Fitting a nanobody to a greasy, charge-edged surface of AlpA

An exposed hydrophobic surface with charges along its edge poses a double problem: a binder has to cover the nonpolar side chains while giving the polar ones a partner or leaving them in water. Such a site was the subject here, on the putative DNA-binding transcriptional regulator AlpA from Promicromonosporaceae. All structures and binding outcomes below were computed, and none came from an assay.

Target sequence: MTVQSIGAQPGRTVPVLLTPEEVADMLRIPVRSLYVQRSAGRPTPPGVKIGRHLRYRLTDVEAWLDEQFGSAA

Starting nanobody: EVQLVESGGGLVQPGGSLRLSCAASGFTVGDDVMSWVRQAPGKGLEWVSYILPGYGTTNYADSVKGRFTISRDNSKNTLYLQMNSLRAEDTASYYCARFDVLALSFDVWGQGTLVTVSS

The predicted pose of the binder on its target:
């Protein structure tokens, strides 16, 4: 069972895990575009496999965006 | 035609505040990744902040975290940058820009507004 938590407990931070669909929605791009870019080896947010499911940490997506903004500027 | 127009720059003393505005036309600011980028005199571009479409998750460069706040008002199709606790090193021309996530580049720029932080 995969549990995604948005709330924080006192003294702990629980990472938010996102599906590829949620990441695509955050960026207002088709999820197919995310998959195509990833399979082509182009820059995409880093993800991890949990079983056979691809998931993204929100903090990793944000760090990746920061890096892309720095490179584009 | 797609256009971004910044306003609100000016002269302010250290520790002061300013609010920059960026009026957009030709597209809806809430549908794209929007950002503020600045250029200090004689220096290159430095990314300041972005706001994501839809829900509007925000992030900031370390140099401005806790002092600057990006926001938007979709009913006015306008992006804002609230700048508090200003420092001399914040002196720059400030540009709003739209970020194309697939191209990983800024595709629409405003003309910029000058912010000078000086005693």
């Amino acid at each position: 069972m995969t549990v995604q938590s948005i709330g924080a407990q006192p003294g702990r931070t629980v990472p938010v895990l996102l599906t590829p669909e949620e990441v695509a929605d955050m960026l207002r791009i088709p999820v197919r575009s995310l998959y195509v870019q990833r399979s082509a080896g182009r820059p995409t947010p880093p993800g991890v496999k949990i079983g056979r499911h691809l998931r993204y940490r929100l903090t990793d997506v944000e760090a990746w965006l920061d890096e892309q903004f720095g490179s584009a500027a | 035609e797609v256009q971004l127009v910044e306003s609100g720059g000016g002269l302010v003393q250290p520790g002061g505040s300013l609010r920059l505005s960026c009026a957009a036309s030709g597209f809806t600011v809430g549908d794209d990744v929007m950002s503020w980028v600045r250029q200090a005199p004689g220096k290159g571009l430095e990314w300041v902040s972005y706001i994501l479409p839809g829900y509007g998750t925000t992030n900031y460069a370390d140099s401005v975290k806790g002092r600057f706040t990006i926001s938007r008002d979709n009913s006015k199709n306008t992006l804002y940058l609230q700048m508090n606790s200003l420092r001399a090193e914040d002196t720059a021309s400030y540009y709003c820009a739209r970020f194309d996530v697939l191209a990983l580049s800024f595709d629409v720029w405003g003309q910029g507004t000058l912010v000078t932080v000086s005693s």

Residues are numbered sequentially along each chain, not by an antibody scheme. At the start, the nanobody's framework and binding loops surrounded the target's Phe69, while CDR2 and CDR3 reached its Met26, Leu27 and Ile29. The target's Arg28 and Asp66 supplied charged partners. Each candidate carried substitutions in the nanobody and was compared with the parent, the best design up to that point.

The first candidate combined Asp31 to Glu in CDR1 with Tyr50 to Lys in CDR2, and its predicted affinity was severely compromised. Asp31 had formed a salt bridge with the target's Arg28, while Tyr50 had covered Leu65 and Phe69 and hydrogen-bonded to Asp66. No reliable complex emerged, so the new contacts were unknown and neither substitution could be singled out.

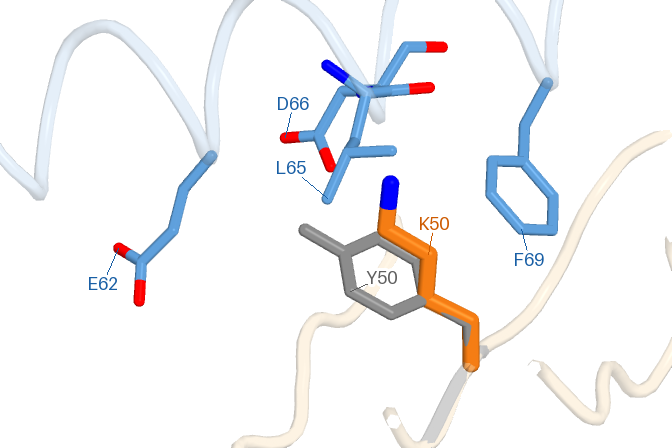
Tyr50 to Lys, laid onto the parent's pose near Leu65, Asp66 and Phe69, with the old side chain gray, the new one orange and target residues blue. In every panel, a dashed line is a polar contact in that particular model; the text counts only contacts that most of the models share.

Bearing the Ser35 to Leu substitution in CDR1, the nanobody was predicted to bind more strongly. Both side chains touched the target's Phe69, but leucine presumably gave the ring a better nonpolar partner than a small hydroxyl did. The gain came even though Tyr50 left the target's Leu65 and Asn59 lost its hydrogen bond to Asp66. This candidate became the parent.

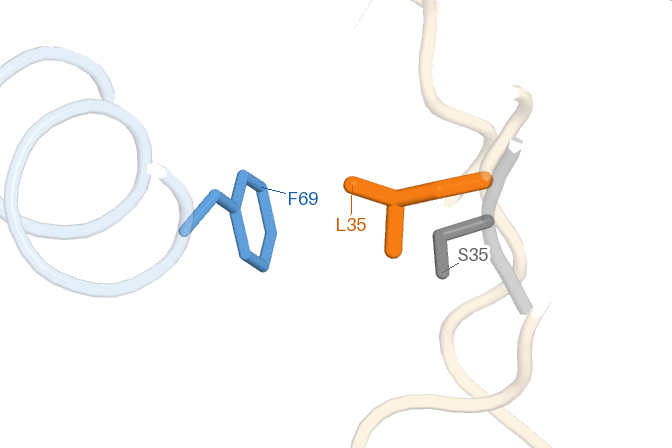
Ser35 to Leu beside the target's Phe69.

When introduced into CDR3, Phe106 to Ile impaired modelled binding. Phenylalanine had spanned the target's Phe69, Ala72 and Ala73, whereas isoleucine reached only Ala72, which the nanobody's Phe99 now also touched. Hydrophobicity alone was apparently no replacement for the ring's reach, and Phe106 stayed.

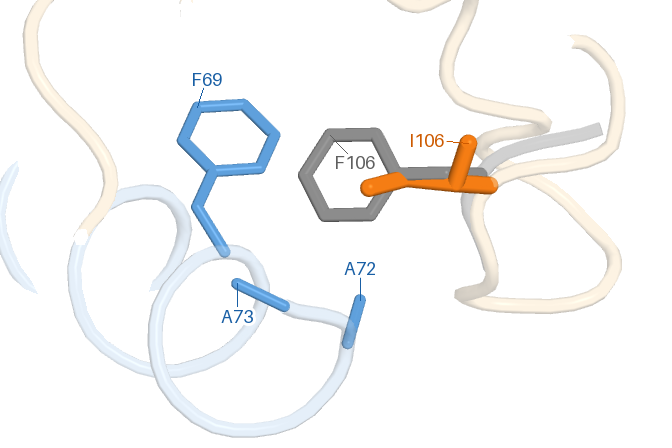
Phe106 to Ile near the target's Phe69, Ala72 and Ala73.

The candidate with Phe99 to Trp, also in CDR3, was a weaker predicted hit than the parent. Tryptophan kept the contacts with the target's Gln68 and Phe69 and added Ala72, but the nanobody's Leu104 came away from Gln68. The larger ring may have crowded its own loop, and it was not kept.

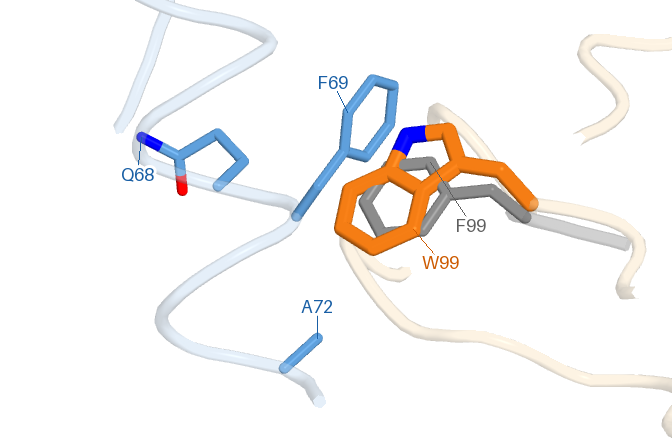
Phe99 to Trp near the target's Gln68, Phe69 and Ala72.

Consider Tyr50 to Trp, which improved computed binding. Like tyrosine, tryptophan met the target's Phe69 and hydrogen-bonded to Asp66, but it also reached Glu62 and Leu65. Nearby, Leu52 gained contact with the target's Leu27, and Asn59 recovered its bond to Asp66. An indole offers a broad face and a hydrogen-bond donor together, which probably suited this border between greasy and acidic surface. Trp50 joined Leu35 in the parent.

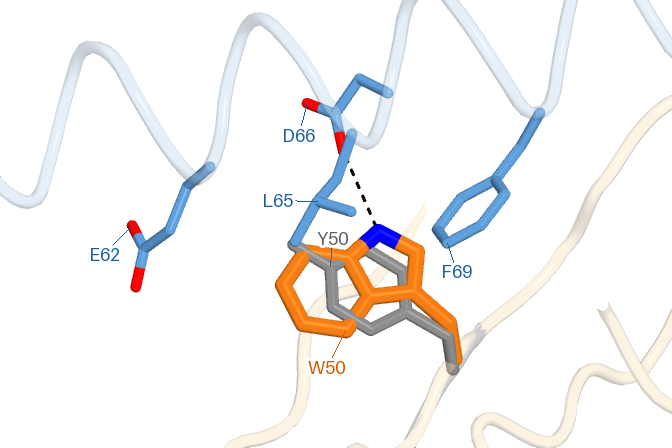
Tyr50 to Trp among the target's Glu62, Leu65, Asp66 and Phe69.

Predicted affinity for Leu102 to Phe in CDR3 was compromised. Leucine had rested against the target's Ile29, with its backbone hydrogen-bonded to Gln37. Phenylalanine gave up both for a contact with Ser33, and Leu52 slipped off the target's Leu27. The rigid ring seemed to fit poorly here, so leucine remained.

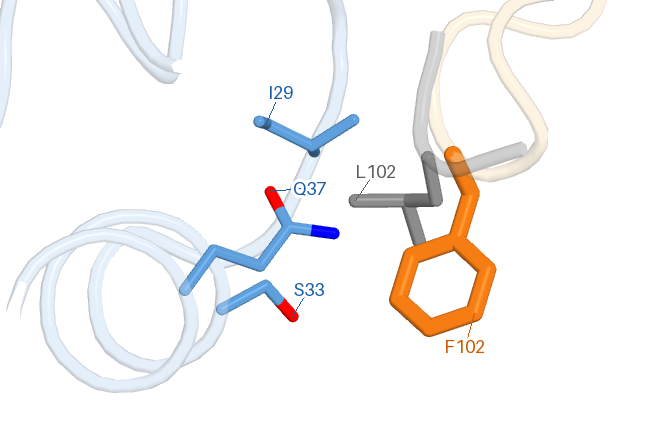
Leu102 to Phe near the target's Ile29, Ser33 and Gln37.

With Asn59 to Ile in CDR2, the nanobody was expected to bind far less strongly, and the candidate was dropped. Asparagine had hydrogen-bonded to the target's Asp66, which an isoleucine side chain cannot do. Placing hydrocarbon beside a carboxylate was a plausible cost, but the modelled complex was too uncertain to confirm it.

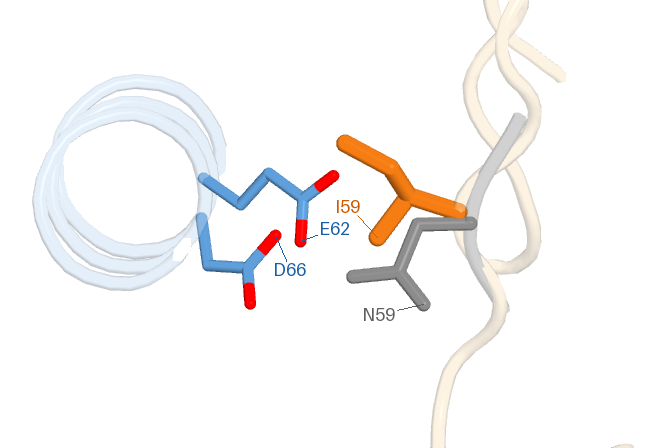
Asn59 to Ile, laid onto the parent's pose near the target's Glu62 and Asp66.

Pro53 to Val, in the same loop, greatly impaired predicted binding. Proline had lain against the target's Leu27 and Arg28, while valine made no lasting contact. Leu52 also lost Leu27, and new contacts from Tyr55 to Met26 and from Thr57 to Glu62 did not compensate. Proline restricts the backbone and may have held CDR2 in shape. It was retained.

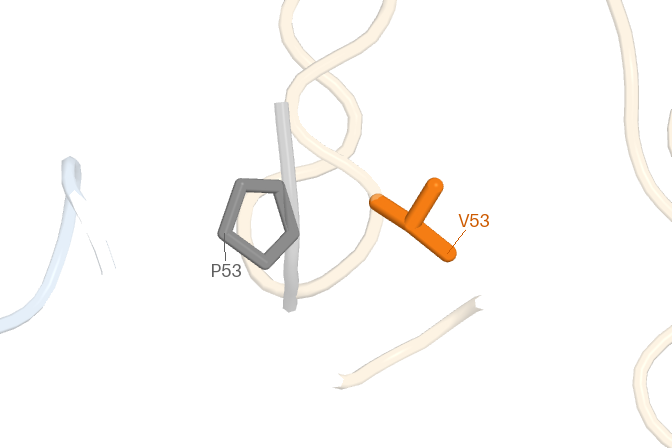
Pro53 to Val, with the parent laid onto the new pose and no target residue close enough to be drawn.

The candidate with Trp50 to Lys was a far weaker hit than the parent in the modelling. Lysine formed a salt bridge with the target's Asp66 and still touched Phe69, but abandoned Glu62 and Leu65, while Leu52 lost Leu27 and Leu65. A charge pair evidently could not replace the aromatic surface, so Trp50 stayed. Lysine here might also have been enough to explain the first candidate's result.

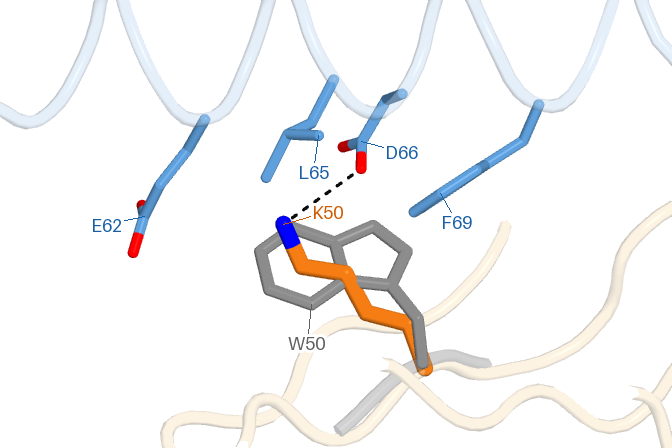
Trp50 to Lys among the target's Glu62, Leu65, Asp66 and Phe69.

Consider next Asp31 to Asn with Gly56 to Asp, which together improved predicted binding. Position 31 exchanged its salt bridge with the target's Arg28 for a hydrogen bond, and Asp56 touched Ala8, where glycine had had no stable partner. The pose shifted, so that Pro53 made a backbone hydrogen bond to Arg28, Gly54 bonded backbone to backbone with Met26, and Tyr55 gained Val14, although Val101 left Ile29. Better seating of CDR2 was a likely explanation, but neither substitution could be credited alone. Both entered the parent.

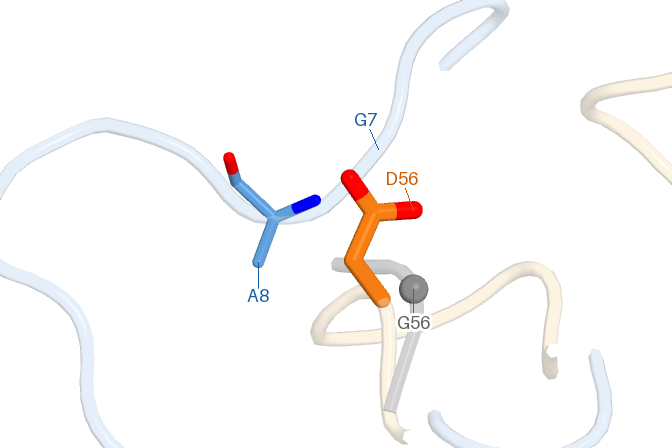
Gly56 to Asp near the target's Gly7 and Ala8, with the parent laid onto the new pose.

Computed affinity for Asn31 to Glu with Leu102 to Gln was essentially unaltered. Glu31 restored a salt bridge to the target's Arg28. Gln102 kept Ile29 and turned a contact with Ser33 into a hydrogen bond, but lacked the backbone bond to Gln37. Val101 moved from Leu27 to Ile29, and Pro53 lost its bond to Arg28. The substitutions may have been individually harmless or may have cancelled; neither was kept.

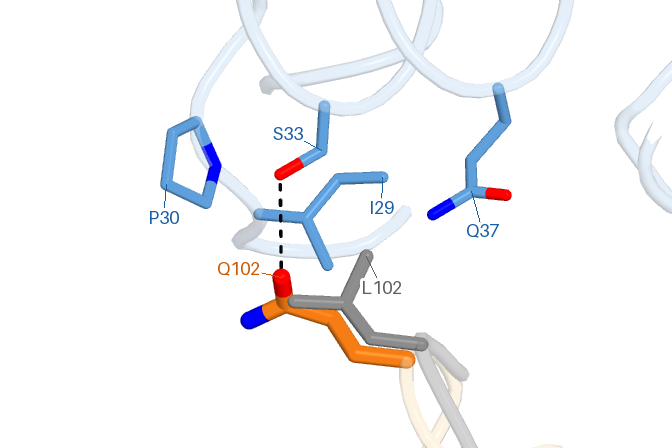
Leu102 to Gln near the target's Ile29, Ser33 and Gln37.

Bearing Asn31 to Tyr, the nanobody was predicted to bind with about the same strength. The ring leaned on the target's Arg28 in place of the hydrogen bond, and Pro53 again lost its backbone bond to that residue. Arginine can accept either aromatic or polar neighbours, which may have made this an even trade. The parent stood.

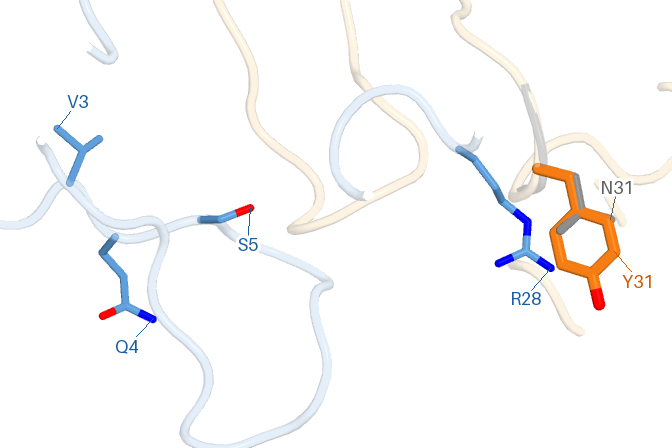
Asn31 to Tyr near the target's Gln4, Ser5 and Arg28.

Introduced together, Asn59 to Arg and Phe106 to Gly sharply impaired modelled binding and were discarded. Arg59 replaced the hydrogen bond to the target's Asp66 with a salt bridge and touched Glu62. Gly106, however, lost Phe69, Ala72 and Ala73, and Tyr55 left Pro15. The earlier isoleucine result made the missing ring a likely cause, though arginine's own effect remained unknown.

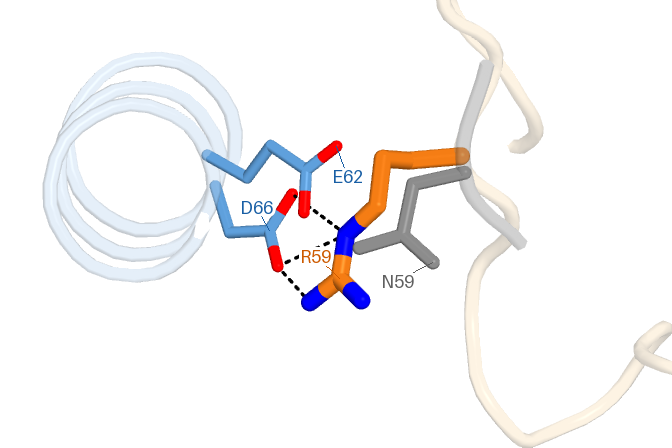
Asn59 to Arg near the target's Glu62 and Asp66.

The candidate with Asn31 to Asp and Tyr55 to Asp was a much weaker predicted hit than the parent. Asp31 regained the salt bridge with the target's Arg28. Tyr55 had covered Arg12, Thr13, Val14, Pro15 and Met26, and aspartate held none of them. The pose moved, pulling Leu52 and Pro53 off Leu27. Since position 31 had tolerated other changes, losing tyrosine was the likelier cause, although it was not tested alone. Neither substitution was carried forward.

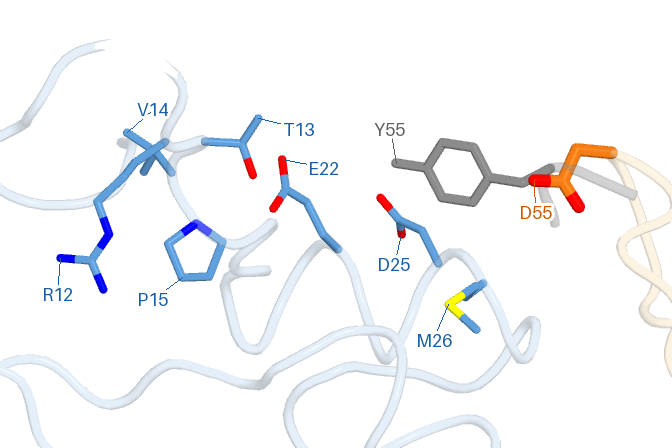
Tyr55 to Asp near the target's Arg12, Val14, Pro15 and Met26.

Consider Leu52 to Gln in CDR2, which greatly worsened computed binding. Leucine had bridged the target's Met26, Leu27 and Leu65, while glutamine kept only Met26. Hydrogen bonds from Asn31 and Pro53 to Arg28, and from Leu102 to Gln37, also vanished. An amide in this hydrophobic cluster probably unsettled the wider interface, and Leu52 stayed.

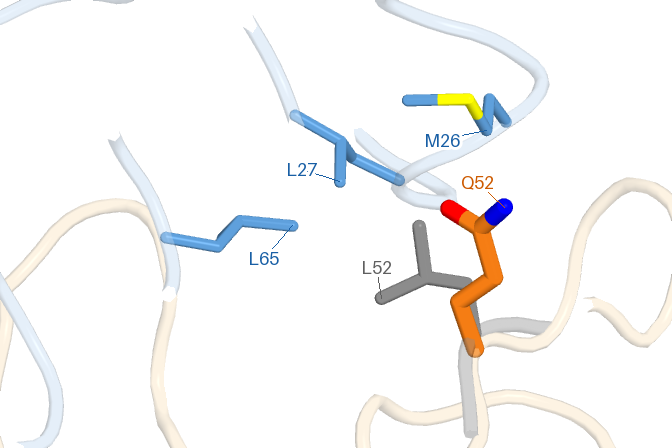
Leu52 to Gln among the target's Met26, Leu27 and Leu65.

Predicted affinity for Gly30 to Ala in CDR1 was about unchanged. Either residue only grazed the target's Arg28, so the added methyl group apparently had little to do. Val101 regained Ile29 without clear benefit, and the parent was kept.

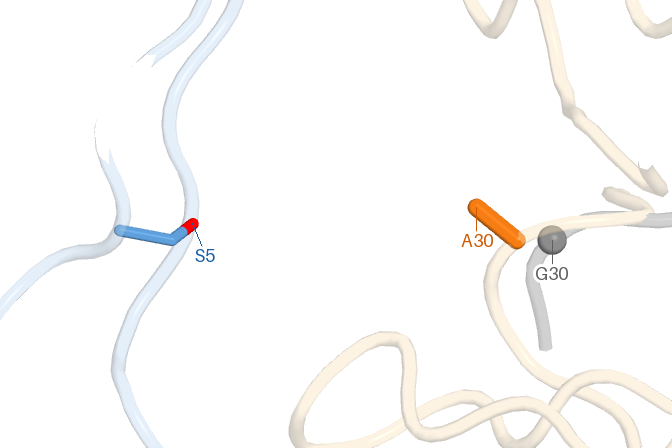
Gly30 to Ala near the target's Ser5.

Carrying Gly54 to Asp and Val101 to Ala, the nanobody was expected to bind much less strongly. Asp54 formed a salt bridge with the target's Arg28, but sat near the like-charged Asp25 and lost glycine's backbone bond to Met26. Ala101 still touched Leu27, as valine had, while Leu52 and Pro53 lost it. Repulsion and a distorted CDR2 were plausible causes, though the smaller residue at 101 could have contributed. The pair was dropped.

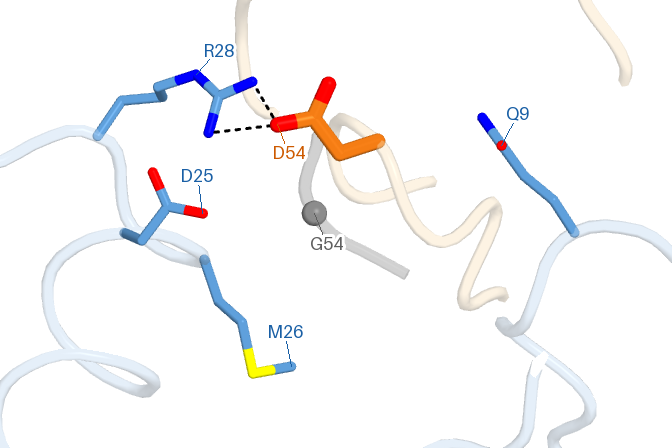
Gly54 to Asp near the target's Asp25, Met26 and Arg28.

Asn31 to His had no appreciable effect on predicted binding and was not adopted. As with tyrosine, a ring contact with the target's Arg28 replaced the hydrogen bond, and Pro53 lost its backbone bond there. Neither bond appeared essential.

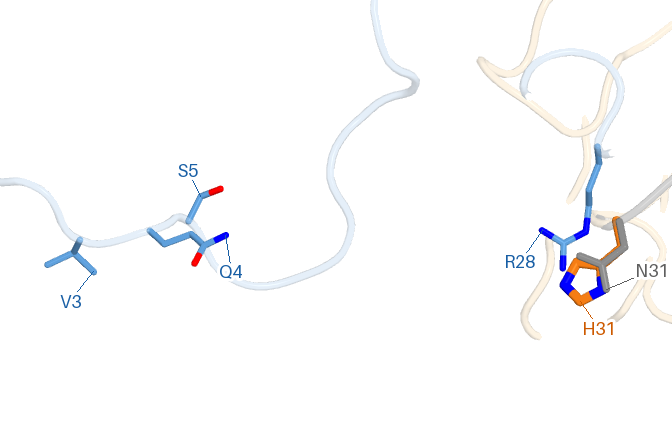
Asn31 to His near the target's Gln4, Ser5 and Arg28.

The best design overall carried Asp31 to Asn, Ser35 to Leu, Tyr50 to Trp and Gly56 to Asp. It was predicted to bind far better than the starting nanobody, with a confidently modelled interface.

Final nanobody: EVQLVESGGGLVQPGGSLRLSCAASGFTVGNDVMLWVRQAPGKGLEWVSWILPGYDTTNYADSVKGRFTISRDNSKNTLYLQMNSLRAEDTASYYCARFDVLALSFDVWGQGTLVTVSS

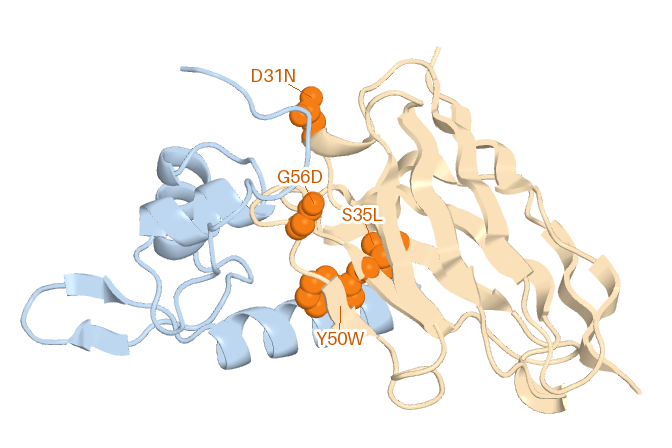
The whole final complex, with the target pale blue, the nanobody pale orange and the side chains that differ from the start shown as orange spheres.

The predictions favored well-fitted nonpolar cover for the target's Phe69, with leucine at nanobody position 35, tryptophan at 50 and phenylalanine at 99 and 106. Around the target's Met26, Leu27 and Leu65, they favored Leu52 and Pro53, and, on the evidence of paired substitutions only, Gly54, Tyr55 and Asp56. The target's Asp66 was best served by hydrogen-bond donors at 50 and 59. Positions 30 and 31 were permissive, and 102 suited leucine, perhaps glutamine too. The changes to avoid were extra bulk at 99 or 102, a smaller side chain at 106, a polar one at 52, a purely hydrophobic one at 59, and any salt bridge bought at the cost of hydrophobic contact.